Target, phage protein: MSNIDKQALTKVYVTKYALTEGPFSIDAEILYEGLMAVYSVNGYLNHVHGKDFWLTEQEALADCERRRQAKIKSLEKQKSKLEKMTFAIKEVLS

Starting minibinder: SSIRADARRLKAEAGGGPLTDELFRQLIRIVKKFLRQQGVSESDRDKVAGFMRSQSAAVKVMLFDTFLDAMIKEDFAFAFRLSMALLRGAERQ

All structures and effects on binding described here are computed predictions, not measurements.

## Variant 1

With the starting design as the baseline, what does M62A in the binder's helix 4 do?

Prediction: The variant is expected to be a stronger binder and becomes the baseline. Methionine lies against target M36, V38, L45 and H47, while alanine reaches only H47. However, binder A58, V59 and L63 gain contacts with target L45, L31 and M36, respectively. Removing the long side chain probably lets the helix settle closer.

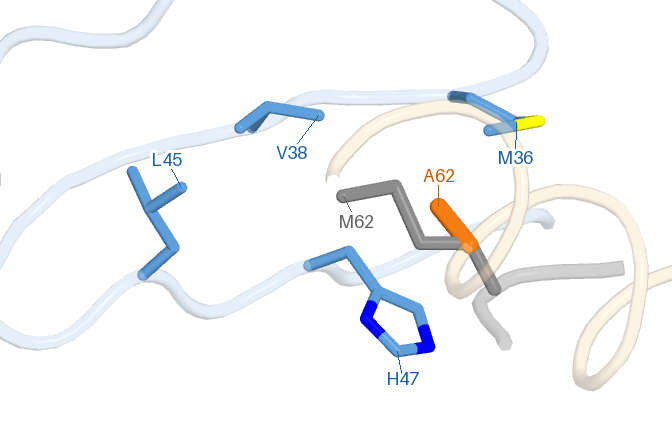
M62A with target M36, V38, L45 and H47, showing the old side chain in gray, the new one in orange and target residues in blue. In every panel, a dashed line is a polar contact in that particular model; a bond that most other predictions lack is treated as absent in the text.

## Variant 2

How does the binder respond to F51W/F78G, in helices 3 and 5?

Prediction: The pair is predicted to diminish binding sharply and is set aside. In the baseline, F51 grazes target Y32, and F78 rests on target L35, H49 and G50. The variant cannot be placed reliably on the target. Glycine removes the ring and may loosen the helix, while tryptophan may crowd its neighbours, so either could be responsible.

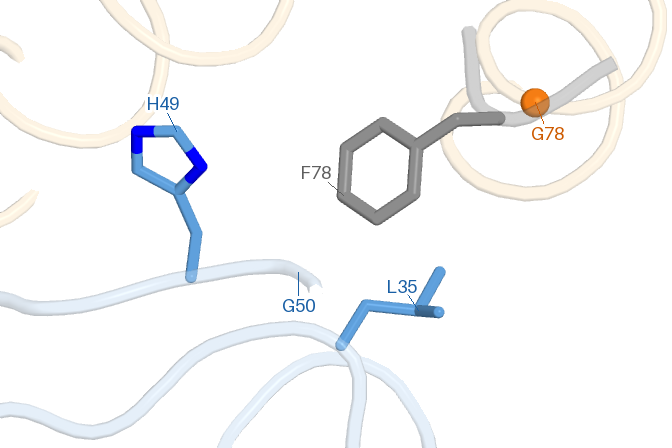
F78G with target L35, H49 and G50.

## Variant 3

What follows from reversing a charge in binder helix 2 with R25E?

Prediction: Binding is expected to stay about the same, and the baseline stands. Neither side chain makes lasting contact with the target. Binder T66 loses its hydrogen bond to target H49, which suggests that this bond is dispensable.

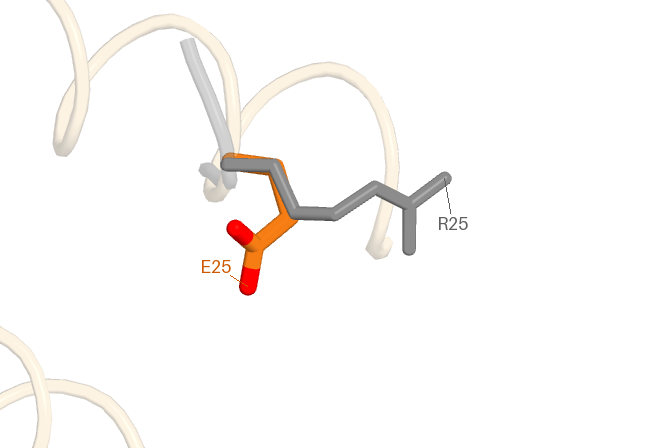
R25E, with no target residue near enough to draw.

## Variant 4

Does A12R, in binder helix 1, alter binding?

Prediction: No clear change is predicted, so A12 stays. Arginine adds length and positive charge, but neither it nor alanine has a steady partner on the target.

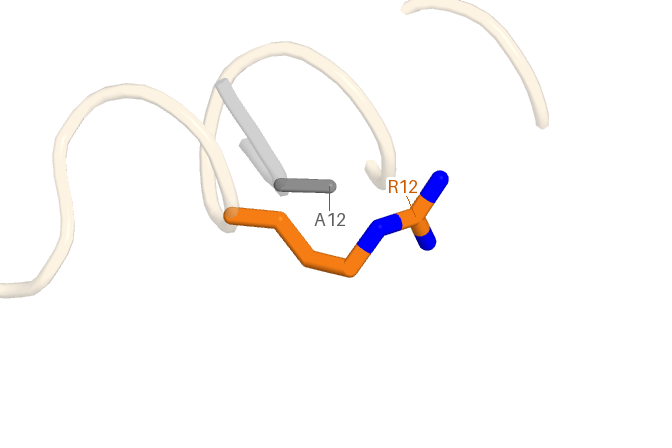
A12R, with no target residue in drawing range.

## Variant 5

What happens when A62S adds a hydroxyl to binder helix 4?

Prediction: This is expected to be a much weaker binder, and alanine is retained. Serine still touches target H47, but binder A58 loses its contact with target L45. A plausible explanation is that the hydroxyl sheds water in a largely nonpolar patch without gaining a hydrogen bond to the target in return.

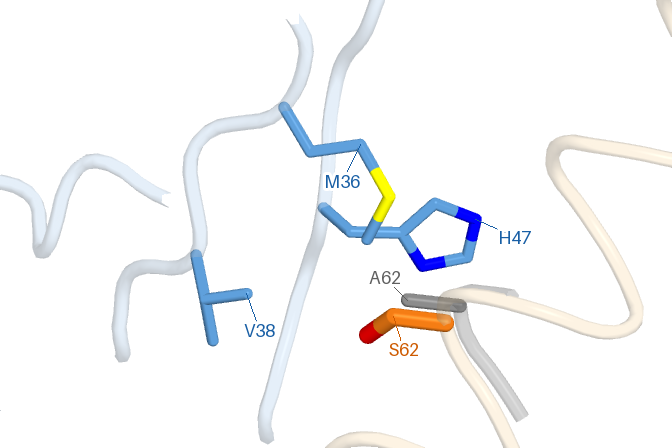
A62S with target M36, V38 and H47.

## Variant 6

How does F67Y/A70V, in binder helix 4, compare with the baseline?

Prediction: The pair is predicted to boost binding and joins M62A in the baseline. Position 67 has no steady target contact before or after, while position 70 goes from none to brushing target H49. Binder T66 loses its hydrogen bond to H49, and binder D69 its packing there. These contacts do not explain the gain, and neither substitution can be credited alone.

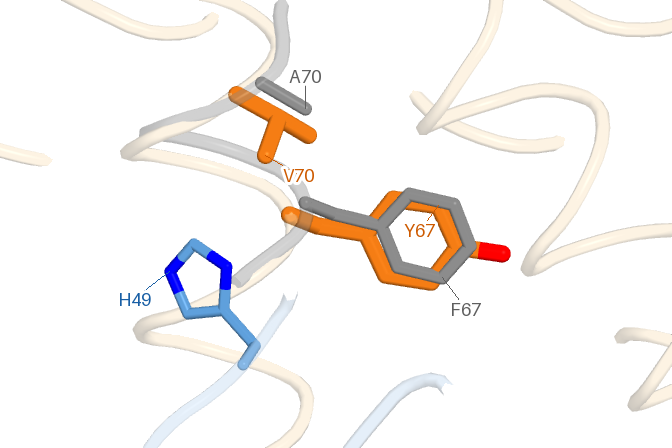
F67Y/A70V with target H49.

## Variant 7

What is the effect of T66L in binder helix 4?

Prediction: A much weaker binder is expected, so T66 remains. Leucine meets the same target residues as threonine, M36 and H49. Yet M36 now touches binder A62 and loses binder L63 and L82. The larger side chain seems to disturb how this methionine fits against helices 4 and 5.

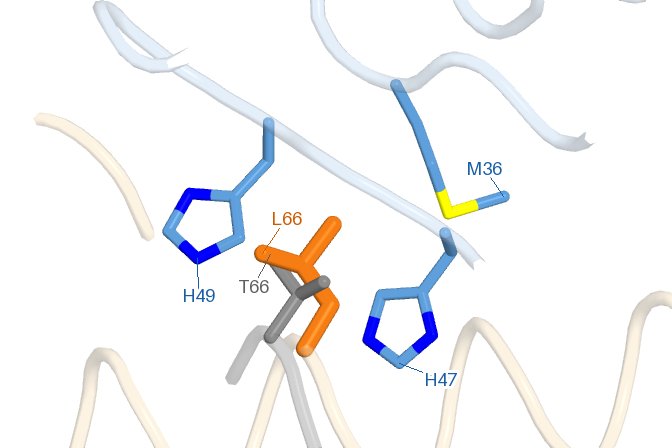
T66L with target M36, H47 and H49.

## Variant 8

How does the binder fare with D65A/L82R, in helices 4 and 5?

Prediction: These substitutions are predicted to diminish binding greatly, and neither is kept. Baseline D65 packs against target H47 and hydrogen-bonds to it, while L82 sits among target Y32, L35 and M36. No dependable arrangement emerges for the variant. Alanine cannot make that hydrogen bond, and arginine would bring a charge into a hydrophobic cluster, but their effects cannot be separated.

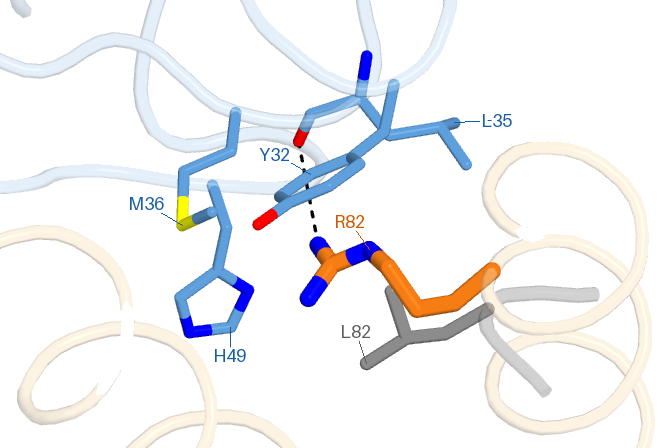
L82R with target Y32, L35, M36 and H49.

## Variant 9

What does Q55V/L86W, in a binder loop and helix 5, do?

Prediction: The variant is expected to be a far weaker binder and is dropped. Both original residues lie against target Y32, and Q55 also hydrogen-bonds to it. The variant's position on the target is uncertain. Losing the glutamine amide, crowding Y32 with tryptophan, or both could account for the result.

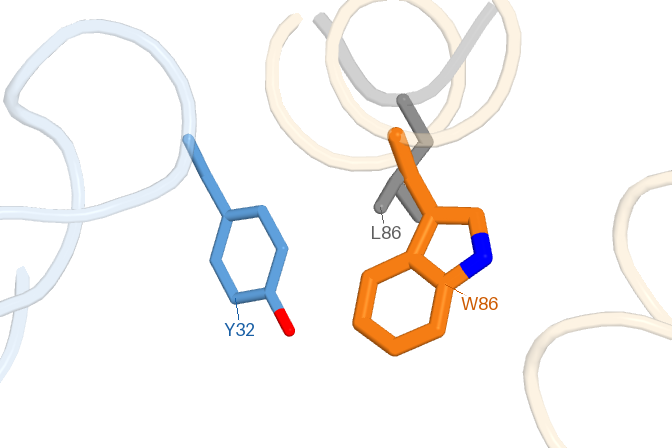
L86W with target Y32.

## Variant 10

What comes of T66M/R81F, in binder helices 4 and 5?

Prediction: Binding is predicted to diminish steeply, leaving the baseline unchanged. Where R81 rests on target L35, phenylalanine only skims it. Methionine at 66 keeps the contacts with target M36 and H49, but M36 again trades binder L63 and L82 for A62. The resemblance to T66L suggests crowding at 66, although R81F may also contribute.

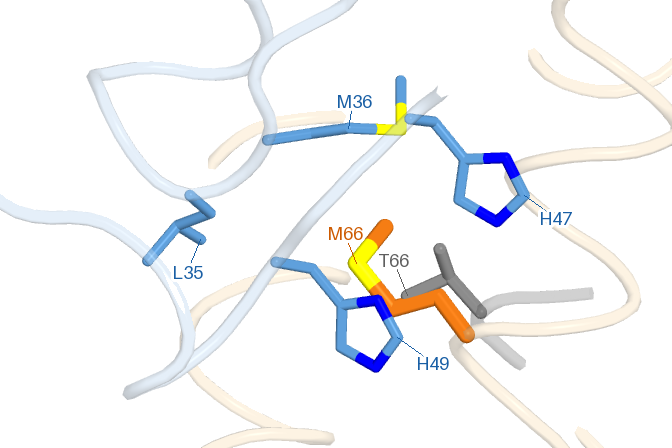
T66M with target L35, M36, H47 and H49.

## Variant 11

How does A62Q, in binder helix 4, affect binding?

Prediction: Glutamine is expected to make a much weaker binder, so A62 stays. It reaches target V38 as well as H47, but binder L63 and L82 lose target M36. With methionine, serine and glutamine all ranking below alanine, this site appears to need a side chain that is both small and nonpolar.

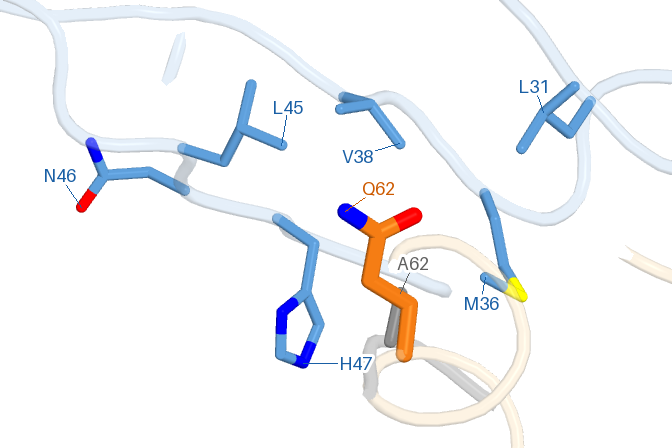
A62Q with target L31, M36, V38, L45, N46 and H47.

## Variant 12

What is the outcome of T20S, in a binder loop?

Prediction: Predicted binding is essentially unchanged, and T20 is retained. Serine keeps the hydroxyl and gives up a methyl group at a position where neither residue steadily engages the target.

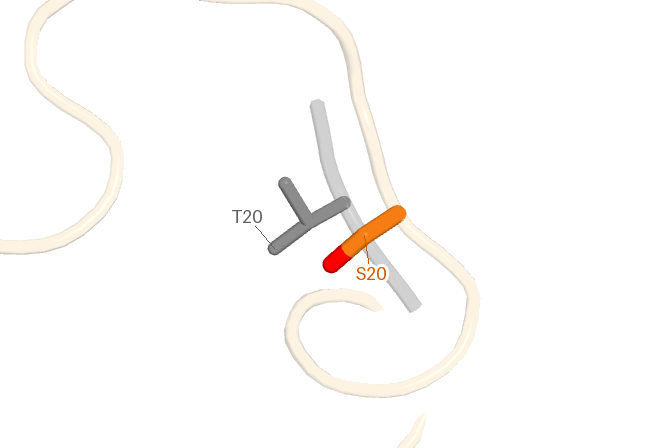
T20S, with no target residue close enough to show.

## Variant 13

What happens with F78Y in binder helix 5?

Prediction: The variant is expected to be a weaker binder and is not adopted. Phenylalanine contacts target L35 and G50. Tyrosine keeps both, hydrogen-bonds to their backbones and also touches target H49, which regains a hydrogen bond from binder T66 and packing from binder D69. The added contacts do not explain the loss, though burying the hydroxyl may cost more than its bonds repay.

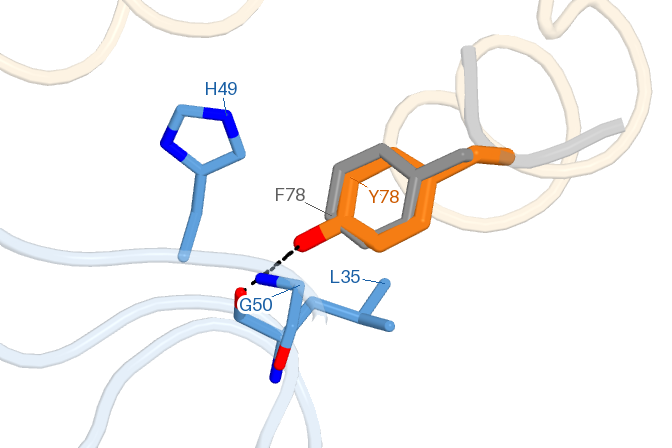
F78Y with target L35, H49 and G50.

## Variant 14

Where does V59I/A85Y, in binder helices 4 and 5, rank against the baseline?

Prediction: It is predicted to diminish binding greatly, so the baseline holds. Isoleucine only grazes target L31 and Y32, against which valine packs. Tyrosine at 85 keeps alanine's contacts with target Y32 and E33, adding L35 and a hydrogen bond to E33. Meanwhile, binder Q55 loses its hydrogen bond to Y32, and binder L63 and L82 lose target M36. Extra bulk at either position may displace these neighbours.

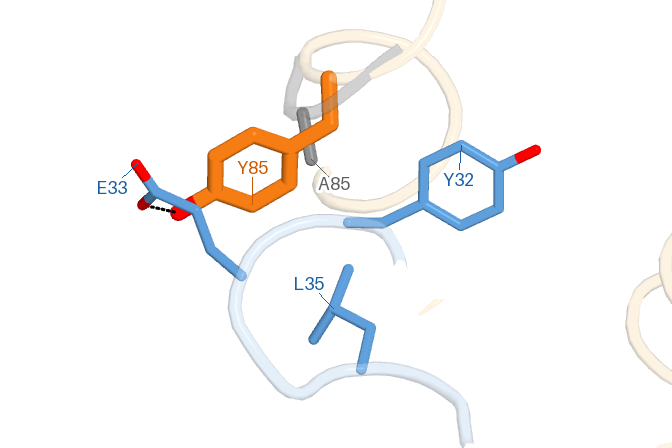
A85Y with target Y32, E33 and L35.

## Variant 15

What does A12R/F51L, in binder helices 1 and 3, yield?

Prediction: A weaker binder is expected, and neither substitution is carried forward. Position 12 still has no steady target contact, and leucine at 51 loses phenylalanine's faint touch on target Y32. Since A12R alone is neutral on an earlier baseline, F51L is the likelier cause, perhaps because the ring supports the binder's own packing.

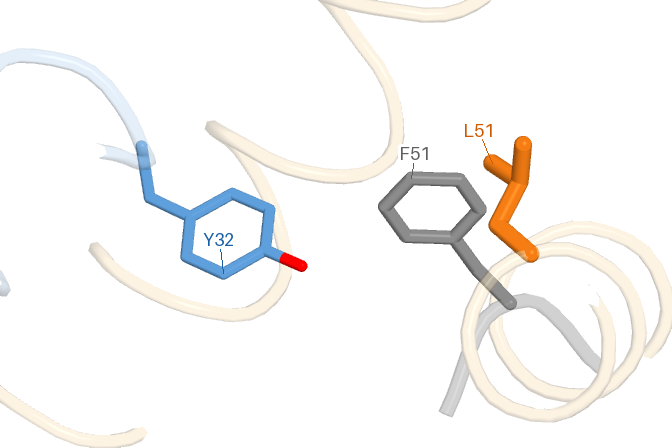
F51L with target Y32.

## Variant 16

How does F78L, in binder helix 5, fare?

Prediction: Leucine is predicted to diminish binding, so F78 stays. It scarcely reaches target L35 and G50, where phenylalanine rests. Binder D69 gains packing against target H49, but binder L82 loses target M36. A broad, flat ring probably covers this patch better than a smaller, branched side chain.

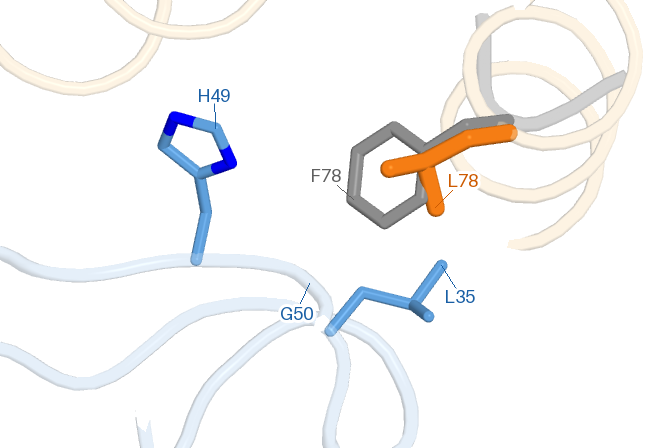
F78L with target L35, H49 and G50.

## Variant 17

What follows from V59H in binder helix 4?

Prediction: This variant is expected to be a stronger binder and becomes the baseline. Valine contacts target L31 and Y32. Histidine keeps L31, gives up Y32 and hydrogen-bonds to target E29, while binder R88 gains packing against target E33. The imidazole likely suits this spot because it can lie against a leucine while donating a hydrogen bond to a carboxylate.

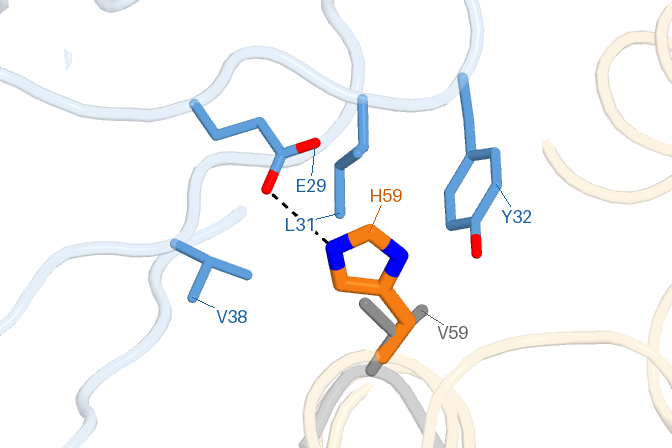
V59H with target E29, L31, Y32 and V38.

## Variant 18

What is the effect of S43A/V48I in binder helix 3?

Prediction: The variant is expected to bind about as well as the baseline, which is kept. Both substitutions are conservative, and neither position has a lasting target contact before or after.

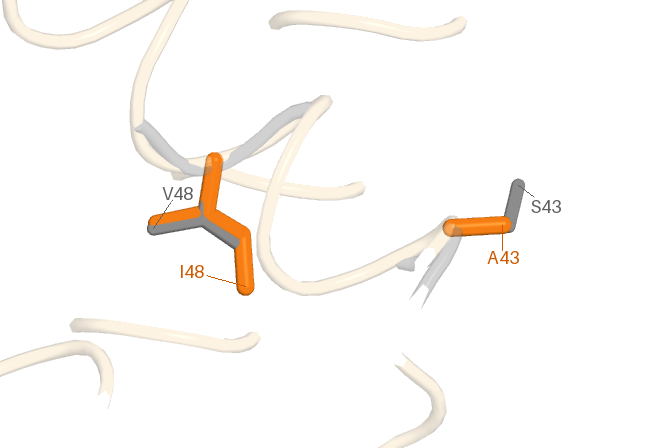
S43A/V48I, with no target residue near enough to draw.

## Variant 19

How does the binder respond to V61R in helix 4?

Prediction: Binding is predicted to hold level, and V61 remains. Valine and arginine each just brush target H47, so the added charge probably stays in solvent at the edge of the interface.

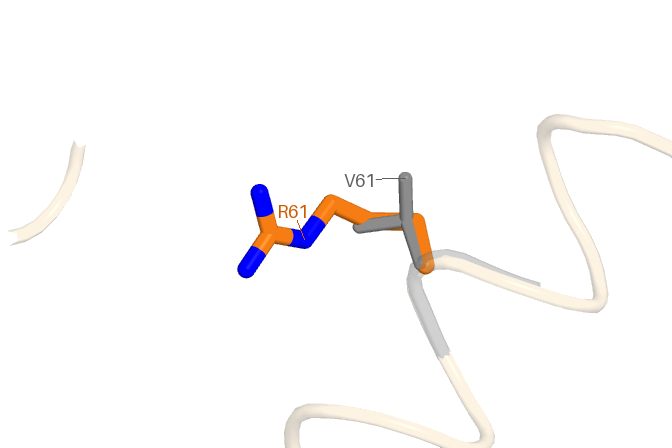
V61R, with no target residue in drawing range.

## The resulting design

The best design overall is variant 17, which carries V59H/M62A/F67Y/A70V and is expected to be a much stronger binder than the start. Its interface is modelled with confidence.

Final sequence: SSIRADARRLKAEAGGGPLTDELFRQLIRIVKKFLRQQGVSESDRDKVAGFMRSQSAAHKVALFDTYLDVMIKEDFAFAFRLSMALLRGAERQ

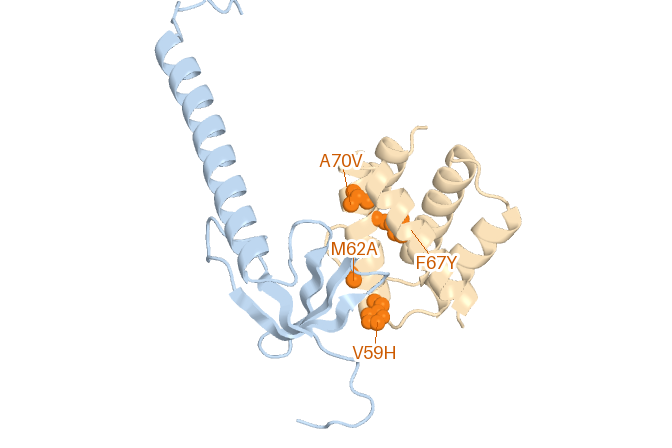
The final complex, with the target in pale blue, the binder in pale orange and the V59H/M62A/F67Y/A70V side chains as orange spheres.

## What the target wants

The predictions favor a binder whose helices 4 and 5 cover target Y32, L35 and M36 with nonpolar side chains. Binder L63, L82, A85 and L86 form this core, and position 78 does best with phenylalanine among the residues tried. Position 62 favors small, nonpolar alanine, and position 66 favors compact threonine. Y67 and V70 are favored as a pair, for reasons that remain unclear.

Polar contacts surround the core: binder H59 with target E29, Q55 with target Y32, D65 with target H47, D69 with target H49, and R88 in a salt bridge with target E33. Of these, only H59 is supported by a single substitution.

The predictions argue against bulk or polarity at binder position 62, longer side chains at 66, and shrinking or hydroxylating F78. Paired substitutions also caution, less directly, against a charge at 82, large rings at 85 or 86, and replacing F51. Above all, they favor keeping binder L63 and L82 against target M36, since every variant that loses both contacts is expected to bind much more weakly, even when it gains others.